Mutating a minibinder against a bacterial DNA (cytosine-5)-methyltransferase

Target, bacterial DNA (cytosine-5)-methyltransferase: MRDRARTLRATATPFEQSFWQAIRAHRFAGFKFRRQQVIGPYIADFTCLHARLIVELDGGQHTEAHAYDARRDAWLQAEGYRVFRVWNHEWVQQREAVLERLWALLHERVEGKG

Starting binder: SRIIRFLLAYFDEEEEPVLEELFRLVDLYEENGGNPYYRDLTLRRVRAYLEENGYPFDAEWAAEELRRIFAAQ

The predicted pose of the binder on its target:
């Protein structure tokens, strides 16, 4: 399991790599994230256990994958996680807005307002 | 053990040195009949690591979550 997660991190997309560098370089919330964390039967792109928040970067080419994503998100939500899904093009074109949204979600979750 | 499961879920392999140190403290805790001295060392080490490595919002939460797991033993 740990070896598989390491392999997945080594093959991260450029979008995932730039997102990871942004949240580490800024330390912009003081929250600890993990990459490619196994949660039940799923692997999450980025996870903050403190906030029970999952961030997913998505390429936008998966209309047929909507049912799978809905079941996955429902399962994760039943386990207490919030899924923050971001399109790759949003990350590229609206980075500051994405980071502001993420910051607000992190604080909402840890302050118990959720 | 629930303690070990939390540590494996919270720290990744890039943090292997601190994770190994924490495993040794938990081993001492268990080998010494749940002596709270080793529990407290474990909690302090987690908090210190997080504060020193730029995760101040996690430091208090992680220490308290781990304390709760120790208490459930």
């Amino acid at each position: 399991m740990r070896d598989r997660a390491r392999t997945l991190r080594a093959t991260a997309t450029p979008f995932e790599q730039s997102f990871w560098q942004a949240i580490r370089a800024h330390r912009f919330a003081g929250f600890k994230f993990r990459r490619q964390q196994v949660i039940g039967p799923y692997i999450a792109d980025f996870t903050c256990l403190h906030a029970r928040l999952i961030v997913e970067l998505d390429g936008g080419q998966h209309t047929e994958a909507h049912a799978y994503d809905a079941r996955r998100d429902a399962w994760l939500q039943a386990e207490g996680y919030r899924v923050f899904r971001v399109w790759n093009h949003e990350w590229v074109q609206q980075r500051e807005a994405v980071l502001e949204r993420l910051w607000a979600l992190l604080h909402e979750r840890v302050e118990g307002k959720g | 053990s629930r303690i070990i499961r939390f540590l494996l879920a919270y720290f990744d392999e890039e943090e292997e040195p601190v994770l190994e140190e924490l495993f040794r403290l938990v081993d001492l805790y268990e080998e010494n009949g749940g002596n709270p001295y080793y529990r407290d060392l474990t909690l302090r080490r987690v908090r210190a690591y997080l504060e020193e490595n730029g995760y101040p919002f996690d430091a208090e939460w992680a220490a308290e979550e781990l304390r709760r797991i120790f208490a459930a033993q």

Every structure and every statement about binding here comes from computation, not from experiment.

1. The first step applied E14→D + T42→V + F57→M to the starting binder. Loop residue E14 had formed a salt bridge with target R35, and T42 in helix 3 had no steady target contact. F57 in helix 4 had rested against target A29, G30, F31 and H107, with its backbone hydrogen-bonded to G30 and H50. Predicted binding was stronger, and this design became the running best. D14 paired with target R24, V42 stayed out of contact, and M57 kept the backbone bonds and the packing against G30 and F31. Flexible, nonpolar methionine may suit that patch, but no single mutation could be credited.

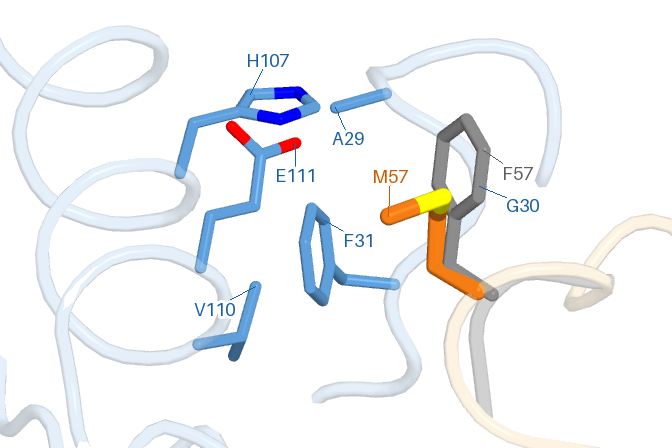
F57→M, with the old side chain in gray, the new one in orange, and target residues including A29, G30, F31 and H107 in blue. The close-ups each come from a single predicted structure, whose polar contacts are dashed; the text counts only contacts that most of the models share.

2. M57→Q replaced the methionine lying against target G30 and F31 with an amide of similar length. The result was much weaker predicted binding. The variant could not be placed on the target with confidence, which suggested that this patch needs a nonpolar side chain and that matching length is not enough.

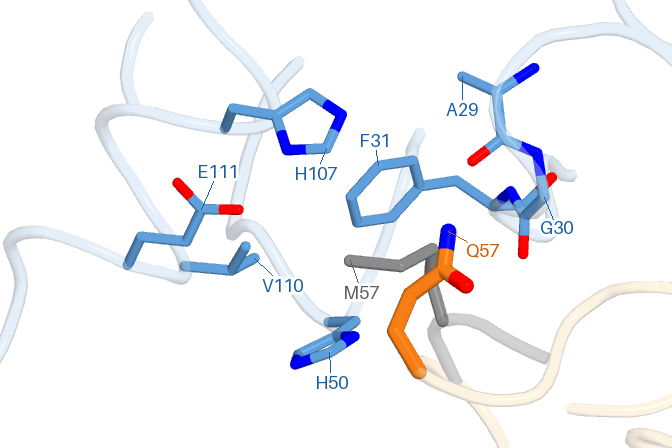
M57→Q, overlaid on the earlier pose, near target G30, F31, H50 and H107.

3. Binder D58, in helix 4, leaned on target K32 and H50 and hydrogen-bonded to H50. With D58→N, predicted binding became far weaker, and no reliable bound arrangement emerged. Asparagine puts an NH2 donor in place of an acceptor oxygen, which may have fitted poorly into the hydrogen bonding beside the histidine.

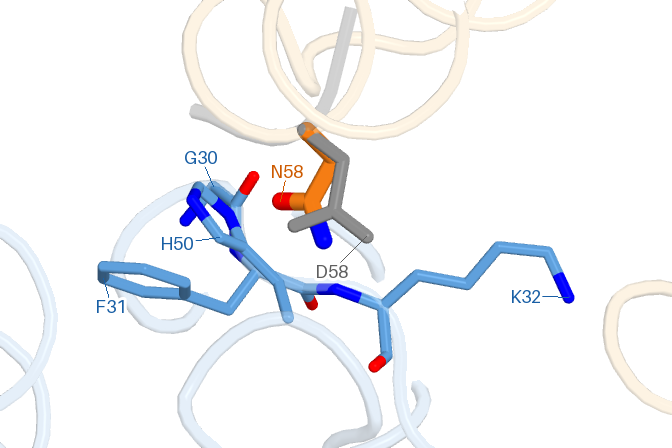
D58→N, overlaid on the earlier pose, with target G30, F31, K32 and H50.

4. F11→D changed a binder loop residue whose backbone hydrogen-bonded to target R34. Predicted binding weakened sharply, leaving the binder's position uncertain. Aspartate has the same backbone atoms, so the phenyl ring probably contributed something more, perhaps by holding the loop in shape.

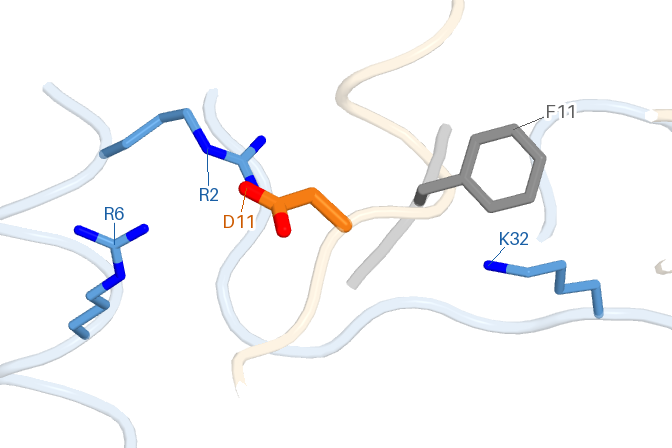
F11→D, overlaid on the earlier pose, near target R2, R6 and K32.

5. F6→L shrank a residue in binder helix 1 that had no lasting contact with the target. This variant was predicted to bind far more weakly. L6 made no steady contact either, but the hydrogen bonds from the binder's A9 backbone to target Q37 and from binder D58 to target H50 disappeared. The ring may have supported the packing that positions those interface residues.

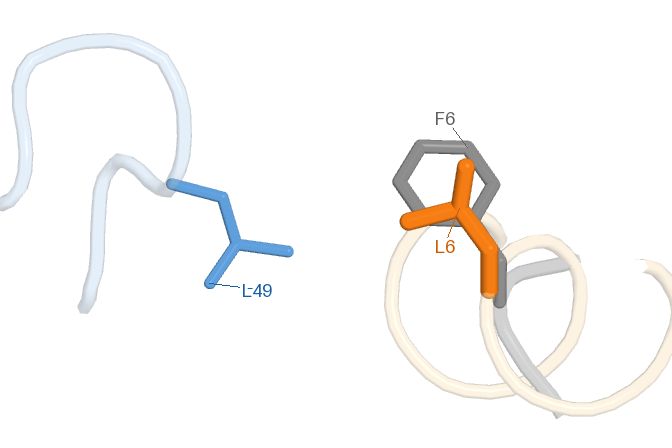
F6→L, shown with target L49.

6. W61→Q exchanged the helix 4 tryptophan that covered target L49 and H50 for a smaller, polar residue. Much weaker predicted binding followed, with no dependable model of the complex. Glutamine presumably could not replace the broad surface that an indole ring offers to a leucine and a histidine.

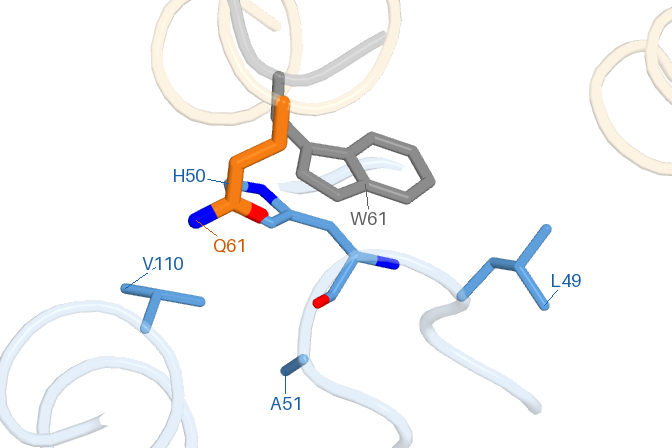
W61→Q, overlaid on the earlier pose, with target L49, H50, A51 and V110.

7. M57→Y put an aromatic ring back where methionine touched target G30 and F31 and made backbone bonds to G30 and H50. Predicted binding was far weaker than for the running best. Y57 kept the packing and the bond to H50 but lost the backbone bond to G30. Because phenylalanine had made that bond, the likely difficulty was tyrosine's hydroxyl, which adds both length and polarity.

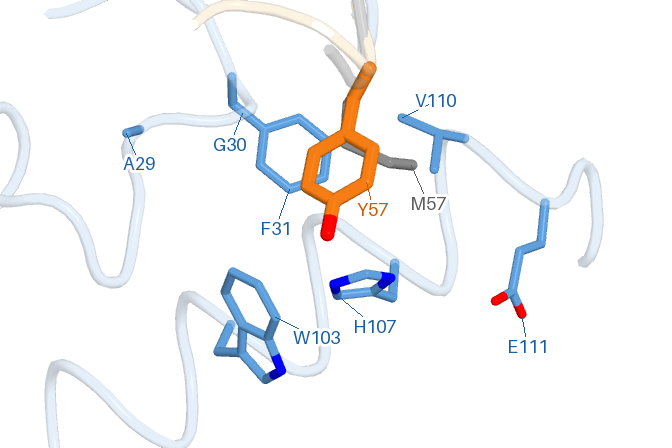
M57→Y among target residues including G30, F31, W103 and H107.

8. Binder G54, in the loop before helix 4, only grazed target G30. G54→L made predicted binding much weaker, and the complex could not be modelled confidently. Glycine allows backbone angles that leucine disfavors, so the mutation may have distorted the turn leading into binder residues 55–58, or simply crowded the target.

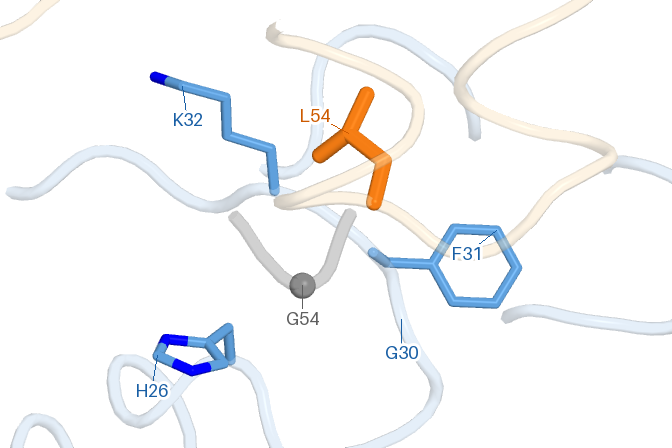
G54→L, overlaid on the earlier pose, near target H26, G30, F31 and K32.

9. W61→V placed a small, branched hydrophobic residue where the binder's tryptophan met target L49 and H50. Predicted binding came out far weaker, without a trustworthy placement. Taken with the glutamine result, this implied that the position needs size and reach as well as nonpolar character. Valine's low helix propensity may have added to the cost.

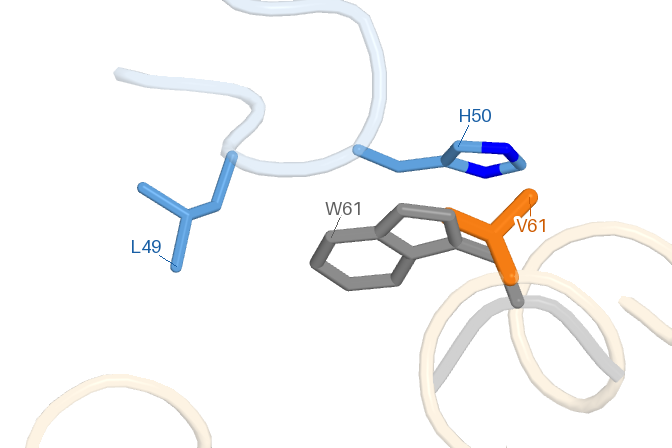
W61→V, overlaid on the earlier pose, beside target L49 and H50.

10. P56→E altered the start of binder helix 4, where proline sat against target G30. Predicted binding strengthened, making this the new running best. E56 formed a backbone-to-backbone hydrogen bond with G30, and binder M57 now reached target H107. Unlike proline, glutamate has a backbone NH and no constraining ring, so the gain plausibly came from the main chain more than from the charge.

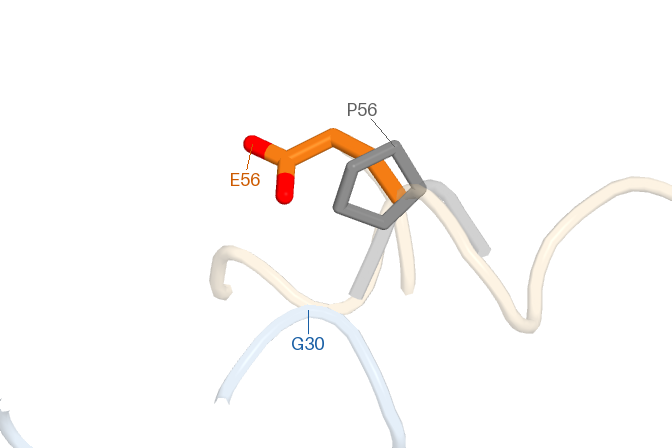
P56→E next to target G30.

11. Y10→F removed the hydroxyl from a helix 1 tyrosine that lay against target K32 and L49 and hydrogen-bonded to K32 through its backbone. Binding was predicted to be much weaker, and no convincing bound position was found. The tyrosine's contacts did not explain this, since its hydroxyl had no identified partner on the target.

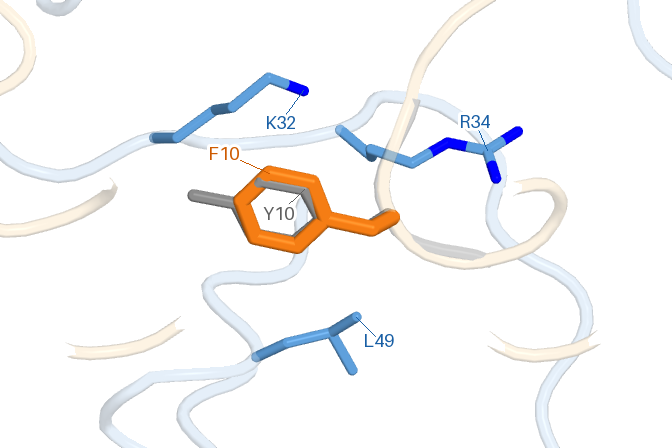
Y10→F, overlaid on the earlier pose, with target K32, R34 and L49.

12. Y10→N kept a polar group at the same position but removed the ring that touched target K32 and L49. Predicted binding was again far weaker, with the placement unresolved. Neither a bare ring nor a short polar side chain substituted for tyrosine, so the site may need both ring and hydroxyl.

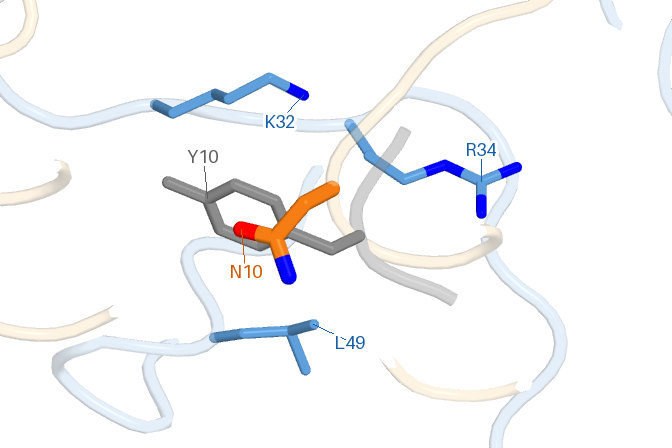
Y10→N, overlaid on the earlier pose, with target K32, R34 and L49.

13. This step combined D14→Y + E15→Q + D58→E. In the running best, loop residues D14 and E15 formed salt bridges with target R35 and K32, respectively. Binder D58 nestled against target K32 and H50, hydrogen-bonding to H50 and to the K32 backbone. Together the mutations greatly weakened predicted binding. Y14 merely brushed target R6 and Q15 had no steady partner, while E58 kept the aspartate's contacts and added target F31. Binder E13 also lost its salt bridge to target R9, and binder E56 its backbone bond to target G30. Removing acids from a loop facing basic residues was a plausible cause, though the mutations were not tested separately.

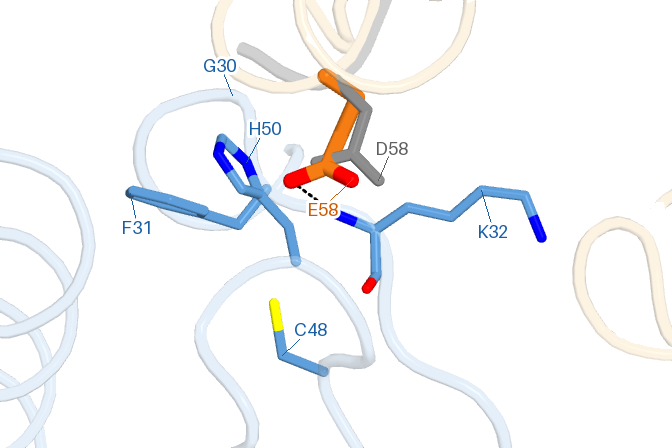
D58→E with target G30, F31, K32, C48 and H50.

14. D58→S shortened and neutralized the binder side chain bonded to target H50 and the K32 backbone. Predicted binding was essentially unchanged, and the running best kept D58. Serine preserved those hydrogen bonds but no longer packed against K32, while binder Y55 gained contact with target F28. Given the asparagine result, hydrogen-bond geometry seemed to matter more here than charge.

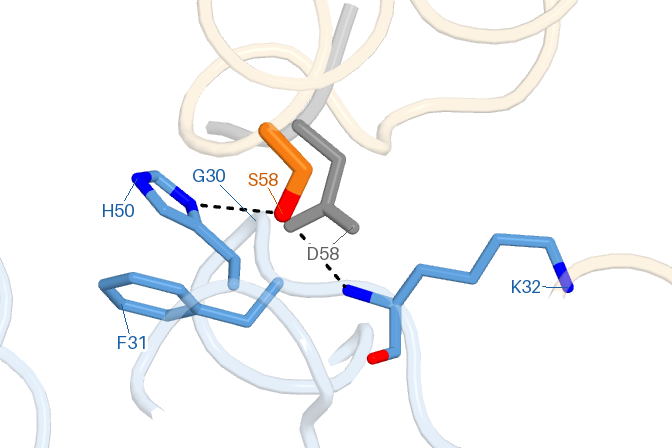
D58→S with target G30, F31, K32 and H50.

15. R5→D reversed the charge of a residue in binder helix 1 that had no steady target contact. Stronger predicted binding made this variant the running best. D5 also stayed out of contact, and binder Y55 picked up target F28, although that contact had brought no gain in step 14. A more negative binder may have better complemented this arginine- and lysine-rich site from a distance. Aspartate also tends to suit the N-terminal end of a helix.

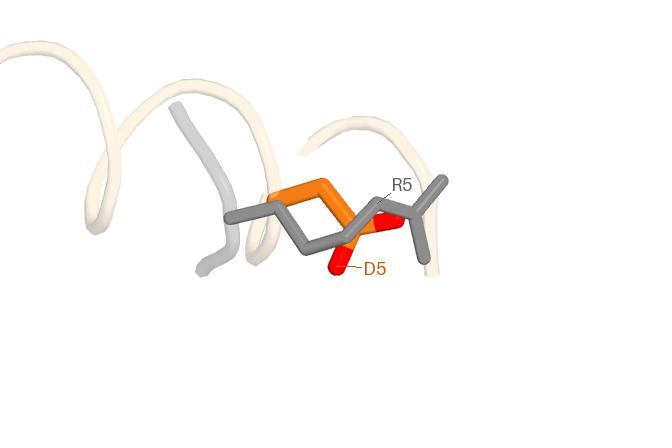
R5→D, with no target residue near enough to draw.

16. F23→L changed a residue in binder helix 2 that did not steadily touch the target. Predicted binding was weaker, so F23 stayed. L23 likewise made no lasting contact, and binder Y55 lost its contact with target F28. As at position 6, a smaller side chain may have shifted the binder's internal packing.

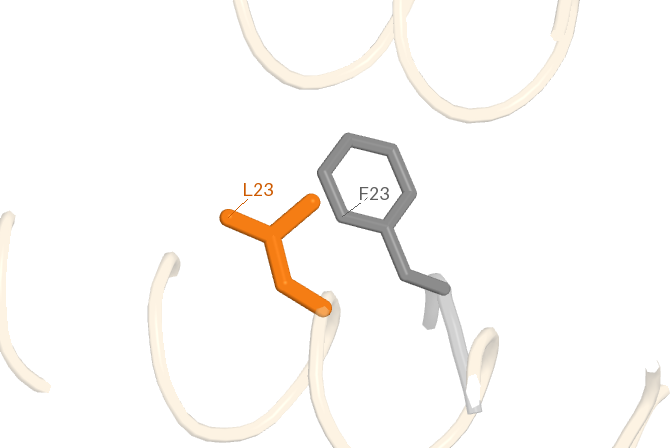
F23→L, with no target residue within drawing range.

17. E15→W put a bulky aromatic in place of the loop glutamate that formed a salt bridge with target K32. The prediction was for far weaker binding. W15 only skimmed target W20, the salt bridge was gone, and binder L50 no longer touched K32. This agreed with step 13 in suggesting that position 15 needs a negative charge.

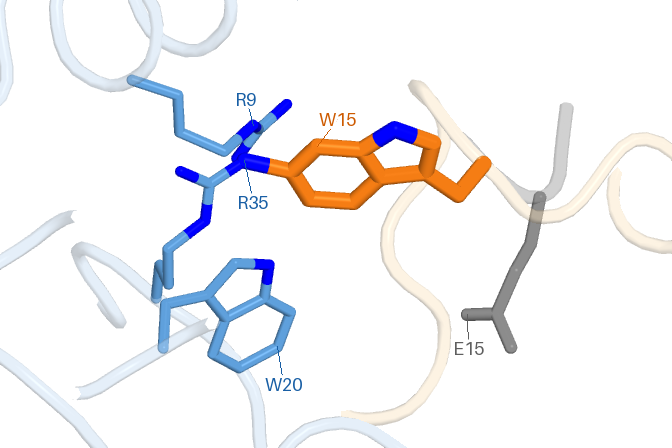
E15→W, with the old binder overlaid on the new pose, near target R9, W20 and R35.

The best design overall came from step 15 and carried R5→D + E14→D + T42→V + P56→E + F57→M. Its predicted binding was far stronger than the starting binder's, and its interface was modelled with confidence.

Final binder: SRIIDFLLAYFDEDEEPVLEELFRLVDLYEENGGNPYYRDLVLRRVRAYLEENGYEMDAEWAAEELRRIFAAQ

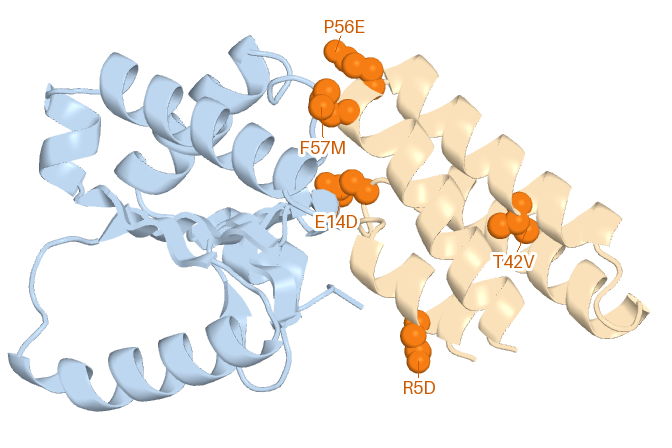
The final complex, with the target in pale blue, the binder in pale orange, and side chains that differ from the start as orange spheres.

The predictions favored a binder that surrounds target G30–K32 and covers target L49 and H50. On the binder, that meant tyrosine at 10, tryptophan at 61, a nonpolar residue such as methionine at 57, and aspartate or serine at 58. Glutamate was preferred to proline at 56, apparently for its backbone. Binder L50 and Y55 added packing around target K32, while the backbones of binder L8, A9 and F11 held target R34. Acidic side chains suited the basic surroundings, with binder E15 paired to target K32, binder D12 and E13 to target R9, and aspartate favored over arginine at position 5.

The predictions disfavored polar side chains at binder position 57, asparagine at 58, smaller residues at 10 and 61, aspartate at 11, and loss of the acid at 15. They also favored keeping binder F6, F23 and G54, which had little or no target contact but probably held the binding surface in shape.